# Mutating a minibinder against PqqD

The target was coenzyme PQQ synthesis protein D (PqqD) from Eubacteriales.

Target sequence: MIRARDGFVMQKMLDEYMIIATGENADHFRKIIQTNETGAFYWGMIEKGTTFEKLIAVSMERYVDLDEPTARQDIGEFLESISPAIETIQ

Starting binder: VRIREFDVELLRVGDRDFLRLRQVSASGSPDDDPVLALDLDDENVVYTVGPDGDAEPSSVFPPSTRLQRLMFEILLYLGRLEMERRRLQ

All structures and outcomes described here are a model's predictions, and none was measured.

1. The first round tried I3S+L70M+Y77K. The binder's Ile3 had rested on target Ile33, Phe78 and Ser81, Leu70 on target Met13, Leu14, Glu16 and Met18, and Tyr77 on target Gln11, Met13 and Ile20. The model estimated that binding fell sharply. Ser3 hydrogen-bonded to Ser81 but left Ile33 and Phe78, Met70 shifted to target Gln34, and Lys77 kept only Met13. Lost hydrophobic contact probably explained the drop.

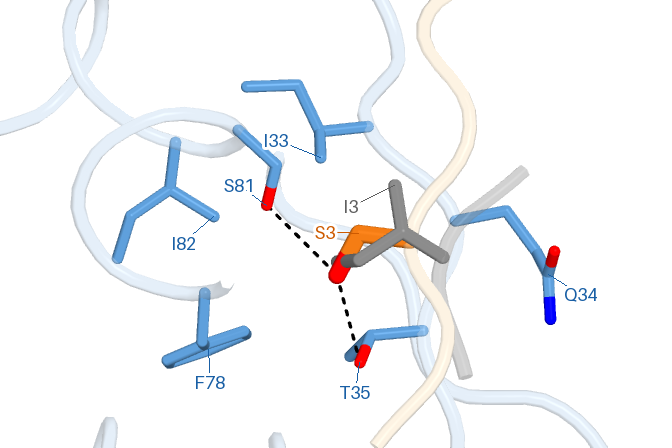
I3S near target Ile33, Phe78 and Ser81, with the old side chain gray, the new one orange and the target's residues blue. These views use one predicted model apiece and draw its polar contacts as dashes; the text counts only contacts that most of the models share.

2. Before V1M+E5T+F6Y, the binder's Val1 lay against target Thr38, Tyr42, Asp74 and Phe78. On its first strand, Glu5 formed a salt bridge with target Lys31, and Phe6 covered target Ile32 and Gln34. For this variant, binding probably improved, making it the best design so far. Met1 exchanged Asp74 for target Gly39, and Tyr6 added a hydrogen bond to Gln34. Either may have outweighed the salt bridge lost with Thr5.

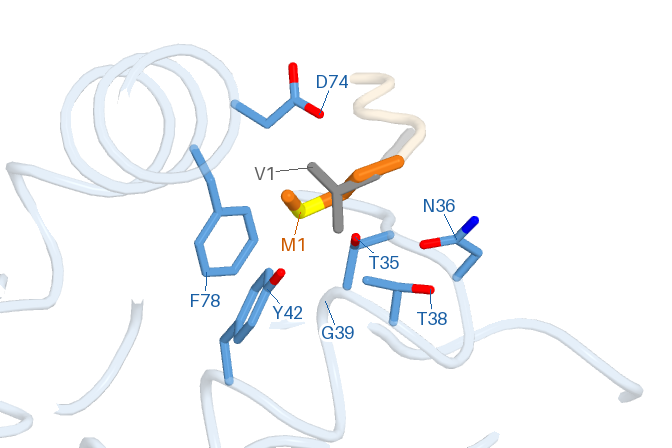
V1M beside target Thr38, Gly39, Tyr42 and Phe78.

3. Next came R2T+I74M+R87A. The binder's Arg2 had formed a salt bridge with target Glu16, its helical Ile74 touched target Met13 and Met18, and Arg87 had no lasting contact. This sequence was predicted to bind about as tightly and was not kept. Thr2 lost the bridge, while Met74 also reached target Ile32, so the effects may have been small or have cancelled.

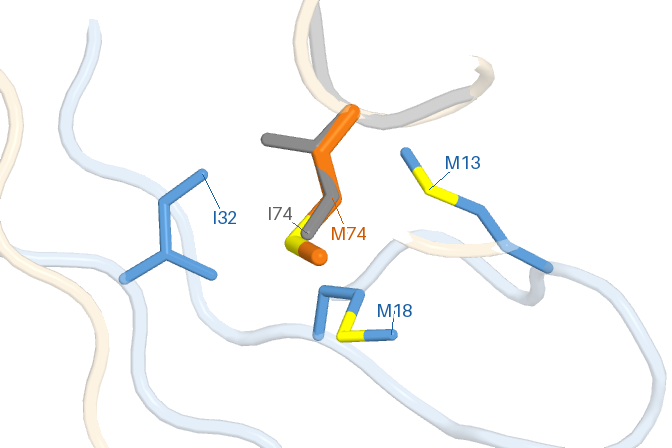
I74M with target Met13, Met18 and Ile32.

4. D7G+E9Q+L78F replaced the binder's Asp7, paired with target Lys31, Glu9, which grazed target Arg30, and Leu78, which sat on target Ile32. The predicted effect on affinity was strongly detrimental. Gln9 found target Phe29 and Phe78 of the binder added target Ile20 and Arg30, but Gly7 lost the salt bridge. Glycine may also have loosened the strand that paired with the target.

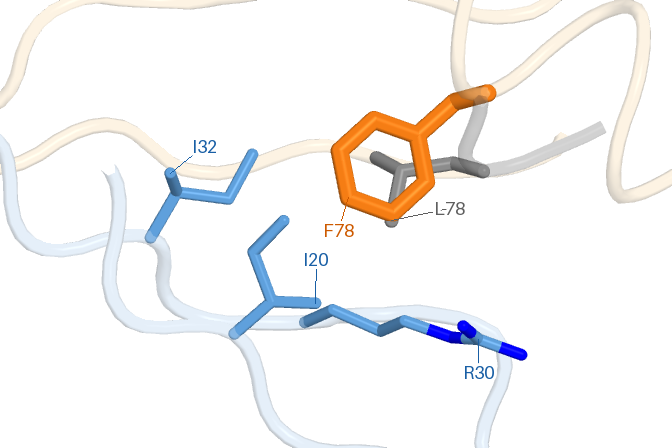
L78F with target Ile20, Arg30 and Ile32.

5. L70F changed only the binder's helical Leu70, then against target Met13, Leu14 and Glu16. Swapped into the best design so far, it impaired predicted binding. Phe70 touched target Met18 but left Met13, and the salt bridge from binder Arg66 to Glu16 disappeared. The rigid ring apparently fitted this patch less well than leucine.

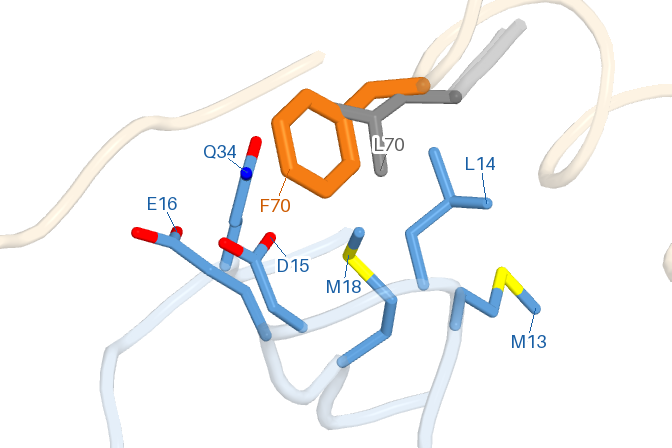
L70F among target Met13, Leu14, Glu16 and Met18.

6. I3V+Y6Q+V8Y altered the binder's Ile3, on target Ile33, Phe78 and Ser81, Tyr6, on target Ile32 and Gln34, and Val8, on target Arg30. The variant showed a computed loss in affinity. Val3 no longer reached Ile33, and Gln6 kept the hydrogen bonds without the ring's packing. Tyr8 added target Lys31 and Ile32, seemingly too little to compensate.

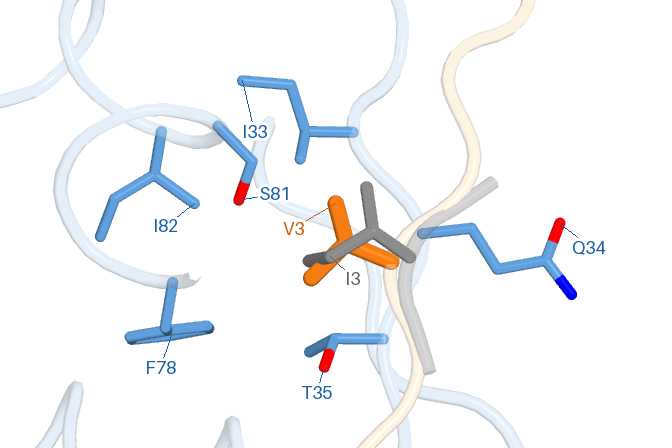
I3V near target Ile33, Phe78 and Ser81.

7. Before M1R+I3A+R4N, the binder's Met1 and Ile3 both contacted target Phe78 and its neighbors, and Arg4 paired through its backbone with target Gln34. The model estimated that these mutations diminished binding. Asn4 preserved the pairing, but Arg1 and Ala3 only brushed the target. A charged residue and a very short one probably covered this hydrophobic surface poorly.

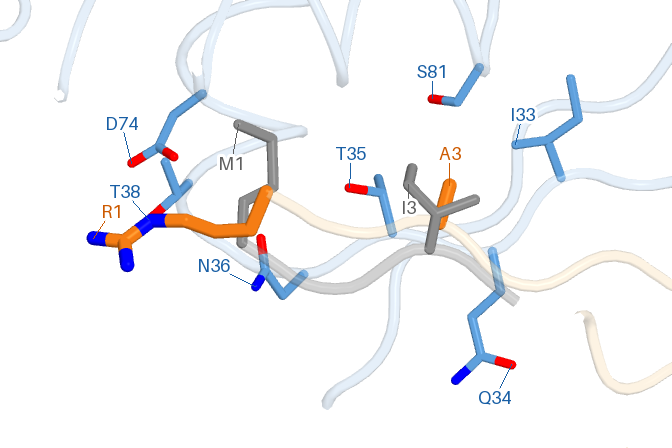
M1R and I3A near target Ile33, Asn36, Thr38, Asp74 and Ser81.

8. R2V+L21F+I74V replaced the binder's Arg2, bridged to target Glu16, Leu21, at the edge of target Ile32, and Ile74, on target Met13 and Met18. Binding probably deteriorated greatly. Phe21 settled on Ile32 and Val74 kept its partners, but Val2 took over target Ile33, Phe78 and Ser81 from binder Ile3. The N-terminus seemed to have slipped out of register, a likelier cause than the lost bridge, given round 3.

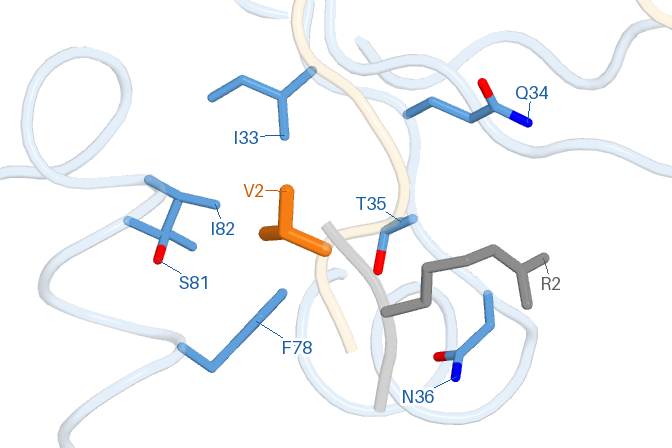
R2V near target Ile33, Phe78 and Ser81.

9. In Y6F+D7E+R85N, the outgoing binder residues were Tyr6, hydrogen-bonded to target Gln34, and Asp7 and Arg85, in salt bridges with target Lys31 and Asp27, respectively. This sequence was predicted to bind more loosely. Phe6 lost the hydroxyl's bond and its packing on target Ile32, Glu7 touched Lys31 without bridging, and Asn85 lost Asp27. Any of these losses could have contributed.

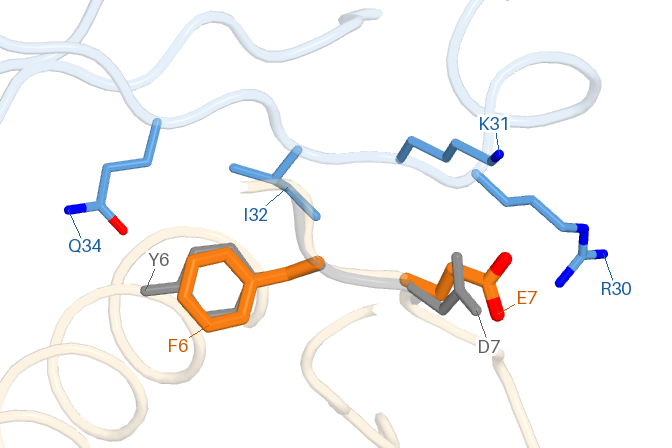
Y6F and D7E with target Lys31, Ile32 and Gln34.

10. Y6W changed only the binder's Tyr6, which lay over target Ile32 and Gln34 and hydrogen-bonded to the latter. The expected effect on affinity was beneficial, and this became the best design so far. Trp6 kept all these interactions, while the side chain of binder Val8 moved from target Arg30 to Ile32. The indole probably covered more surface while still offering a hydrogen-bond donor.

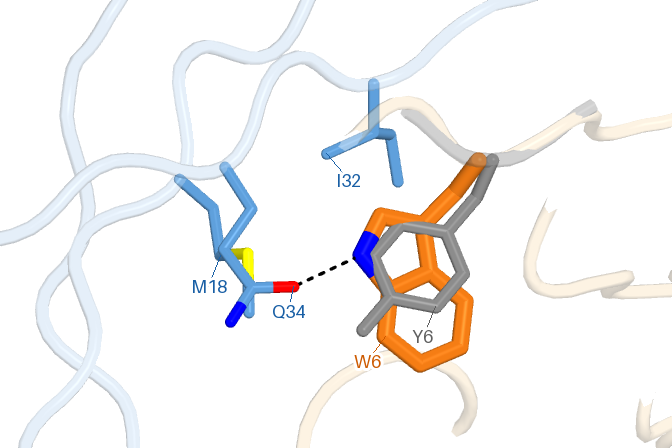
Y6W with target Met18, Ile32 and Gln34.

11. I74M returned on its own, replacing the binder isoleucine that touched target Met13 and Met18. In the Trp6 design, it impaired predicted binding. Met74 again reached target Ile32, but binder Trp6 lost its packing there. The side chains may have competed for space, which would fit the unchanged outcome in round 3, where position 6 held the smaller tyrosine.

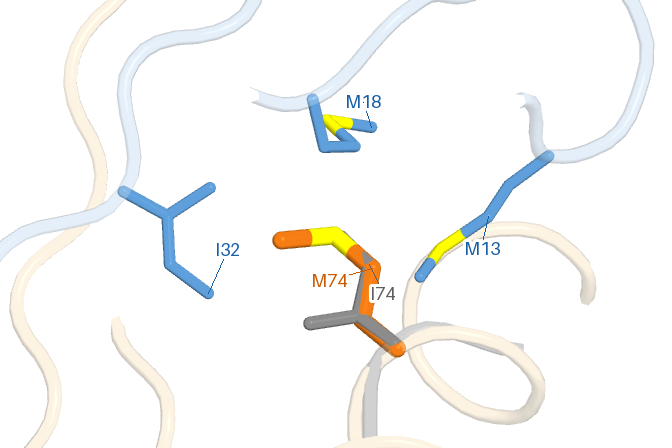
I74M beside target Met13, Met18 and Ile32.

12. L10R+S25E+Y77F changed the binder's Leu10, which skimmed target Arg30, Ser25, which had no stable contact, and Tyr77, on target Gln11, Met13 and Ile20. The variant gave a modelled loss in affinity. Phe77 kept the same partners, and neither new charge engaged the target, so the contacts did not explain the result.

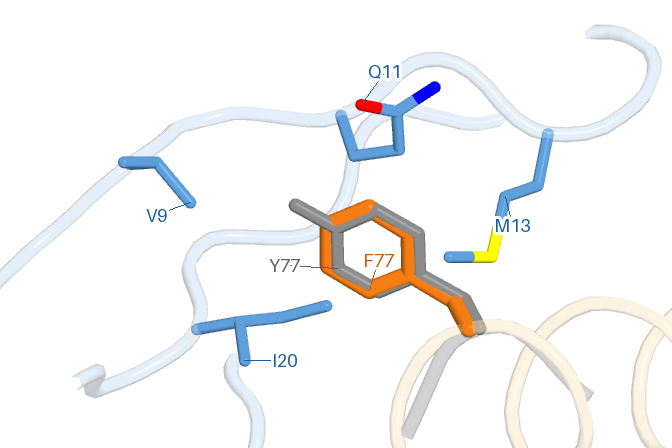
Y77F with target Gln11, Met13 and Ile20.

13. L10R+R69F+Y77R revisited the binder's Leu10 and Tyr77 and added Arg69, which lightly touched target Leu14. The model estimated a steep fall in binding. Arg10 and Phe69 stayed peripheral, while Arg77 hydrogen-bonded to target Gln11 but abandoned target Ile20. As with lysine in round 1, a flexible, charged side chain may have been a poor substitute for the ring.

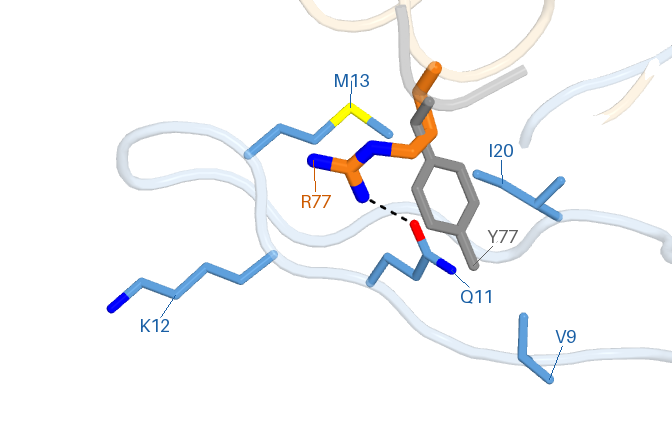
Y77R with target Gln11, Met13 and Ile20.

14. L10R+L11R+E73L replaced the binder's Leu10 and Leu11, which had little or no target contact, and Glu73, which leaned on target Met13. For this variant, binding probably weakened. Leu73 added target Leu14, and neither arginine held a contact. The interface offered no clear reason, although every variant carrying L10R fared poorly.

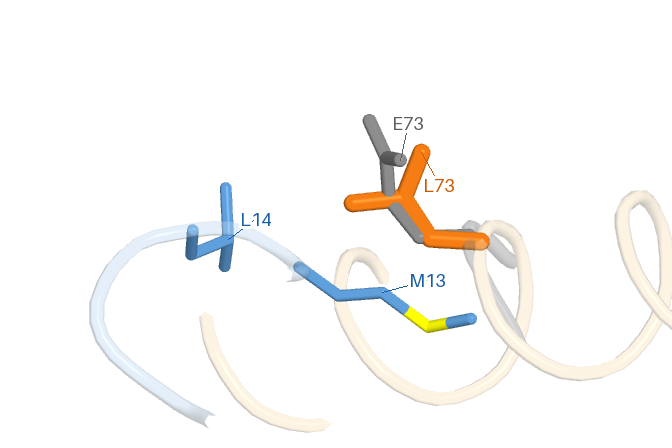
E73L with target Met13 and Leu14.

15. Before R4Y+R69F+E73L, the binder's Arg4 lay along target Gln34, Arg69 brushed target Leu14, and Glu73 touched target Met13. The new sequence was computed to bind less tightly. Tyr4 kept the strand pairing, and both Phe69 and Leu73 pressed against Leu14. These added hydrophobic contacts left the decline unexplained.

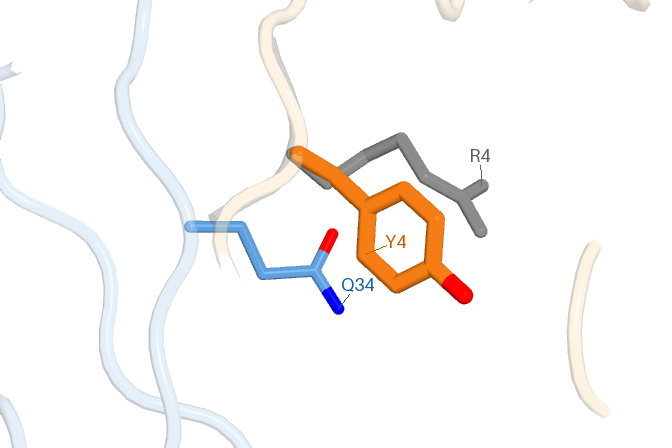
R4Y beside target Gln34.

16. L21M+L70N+I74V changed the binder's Leu21, near target Ile32, and Leu70 and Ile74, which shared target Met13 and Met18. The predicted effect on affinity was severely detrimental. Val74 kept its partners, but Met21 made no stable contact, Asn70 lost both methionines, and binder Glu73 left Met13. A short polar residue at position 70 probably left this hydrophobic patch underfilled.

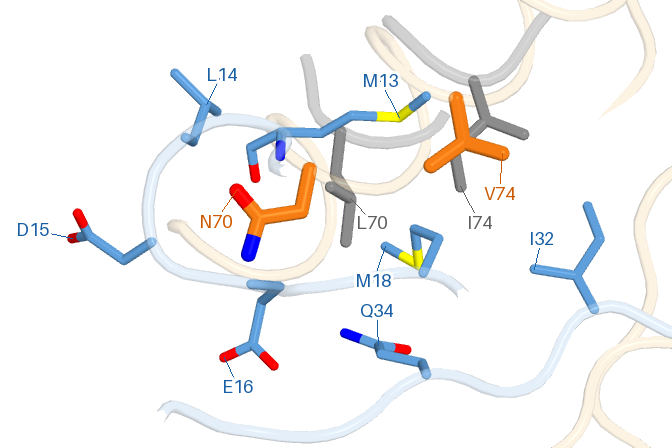
L70N and I74V with target Met13, Leu14, Glu16 and Met18.

17. D15G removed the side chain of the binder's Asp15, a loop residue without persistent target contact. It did not appreciably alter predicted binding and was not kept. Gly15 likewise stayed clear of the target, which probably explained the tolerance.

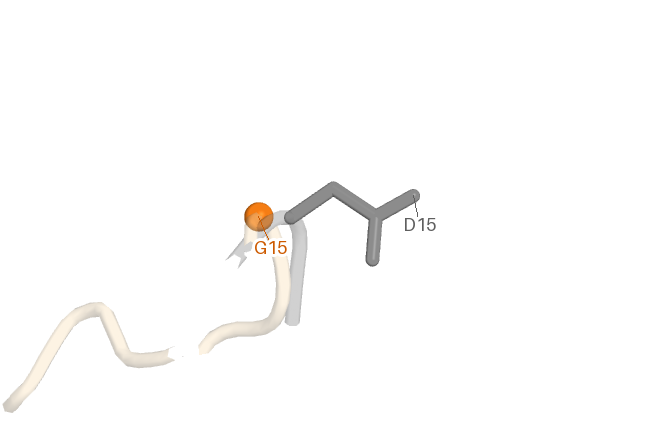
D15G, with no target residue close enough to be drawn.

The best design overall came from round 10 and differed from the start by V1M+E5T+F6W: MRIRTWDVELLRVGDRDFLRLRQVSASGSPDDDPVLALDLDDENVVYTVGPDGDAEPSSVFPPSTRLQRLMFEILLYLGRLEMERRRLQ

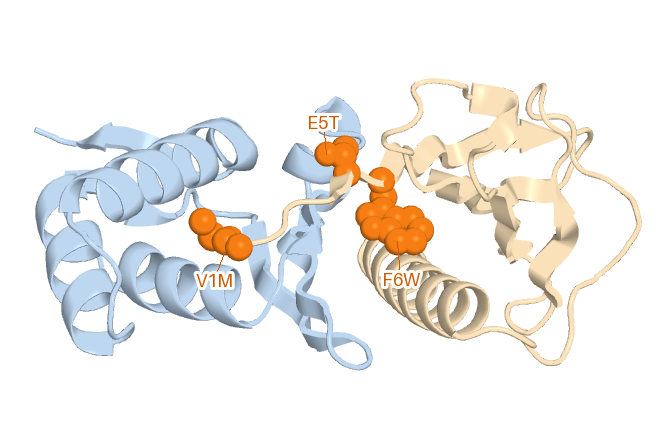
The whole final complex, with the target pale blue, the binder pale orange and side chains that differ from the start as orange spheres.

The predictions favored a binder strand paired, through positions 4, 6 and 8, with the backbone of target Gln34, Ile32 and Arg30. At position 6 they favored a large aromatic residue that covered Ile32 and hydrogen-bonded to Gln34, with tryptophan over tyrosine the only gain isolated to one mutation. Around target Phe78, they favored sizeable hydrophobic residues, Met1 and Ile3.

On the binder's helix, the preferred residues were Leu70 and Ile74 over target Met13 and Met18, Tyr77 reaching target Ile20, and Leu78 on target Ile32. Salt bridges bordered these patches, from binder Asp7 to target Lys31, Arg85 to target Asp27, and Arg2 and Arg66 to target Glu16, though that of Arg2 appeared dispensable.

The model disfavored phenylalanine at binder position 70, and methionine at 74 alongside Trp6. Less certainly, since these mutations came in groups, it argued against smaller or polar residues at 3 and 70, positive charge at 1, 10 and 77, valine at 2 and glycine at 7. Extra hydrophobic contact with target Leu14 brought no predicted gain in any variant that made it.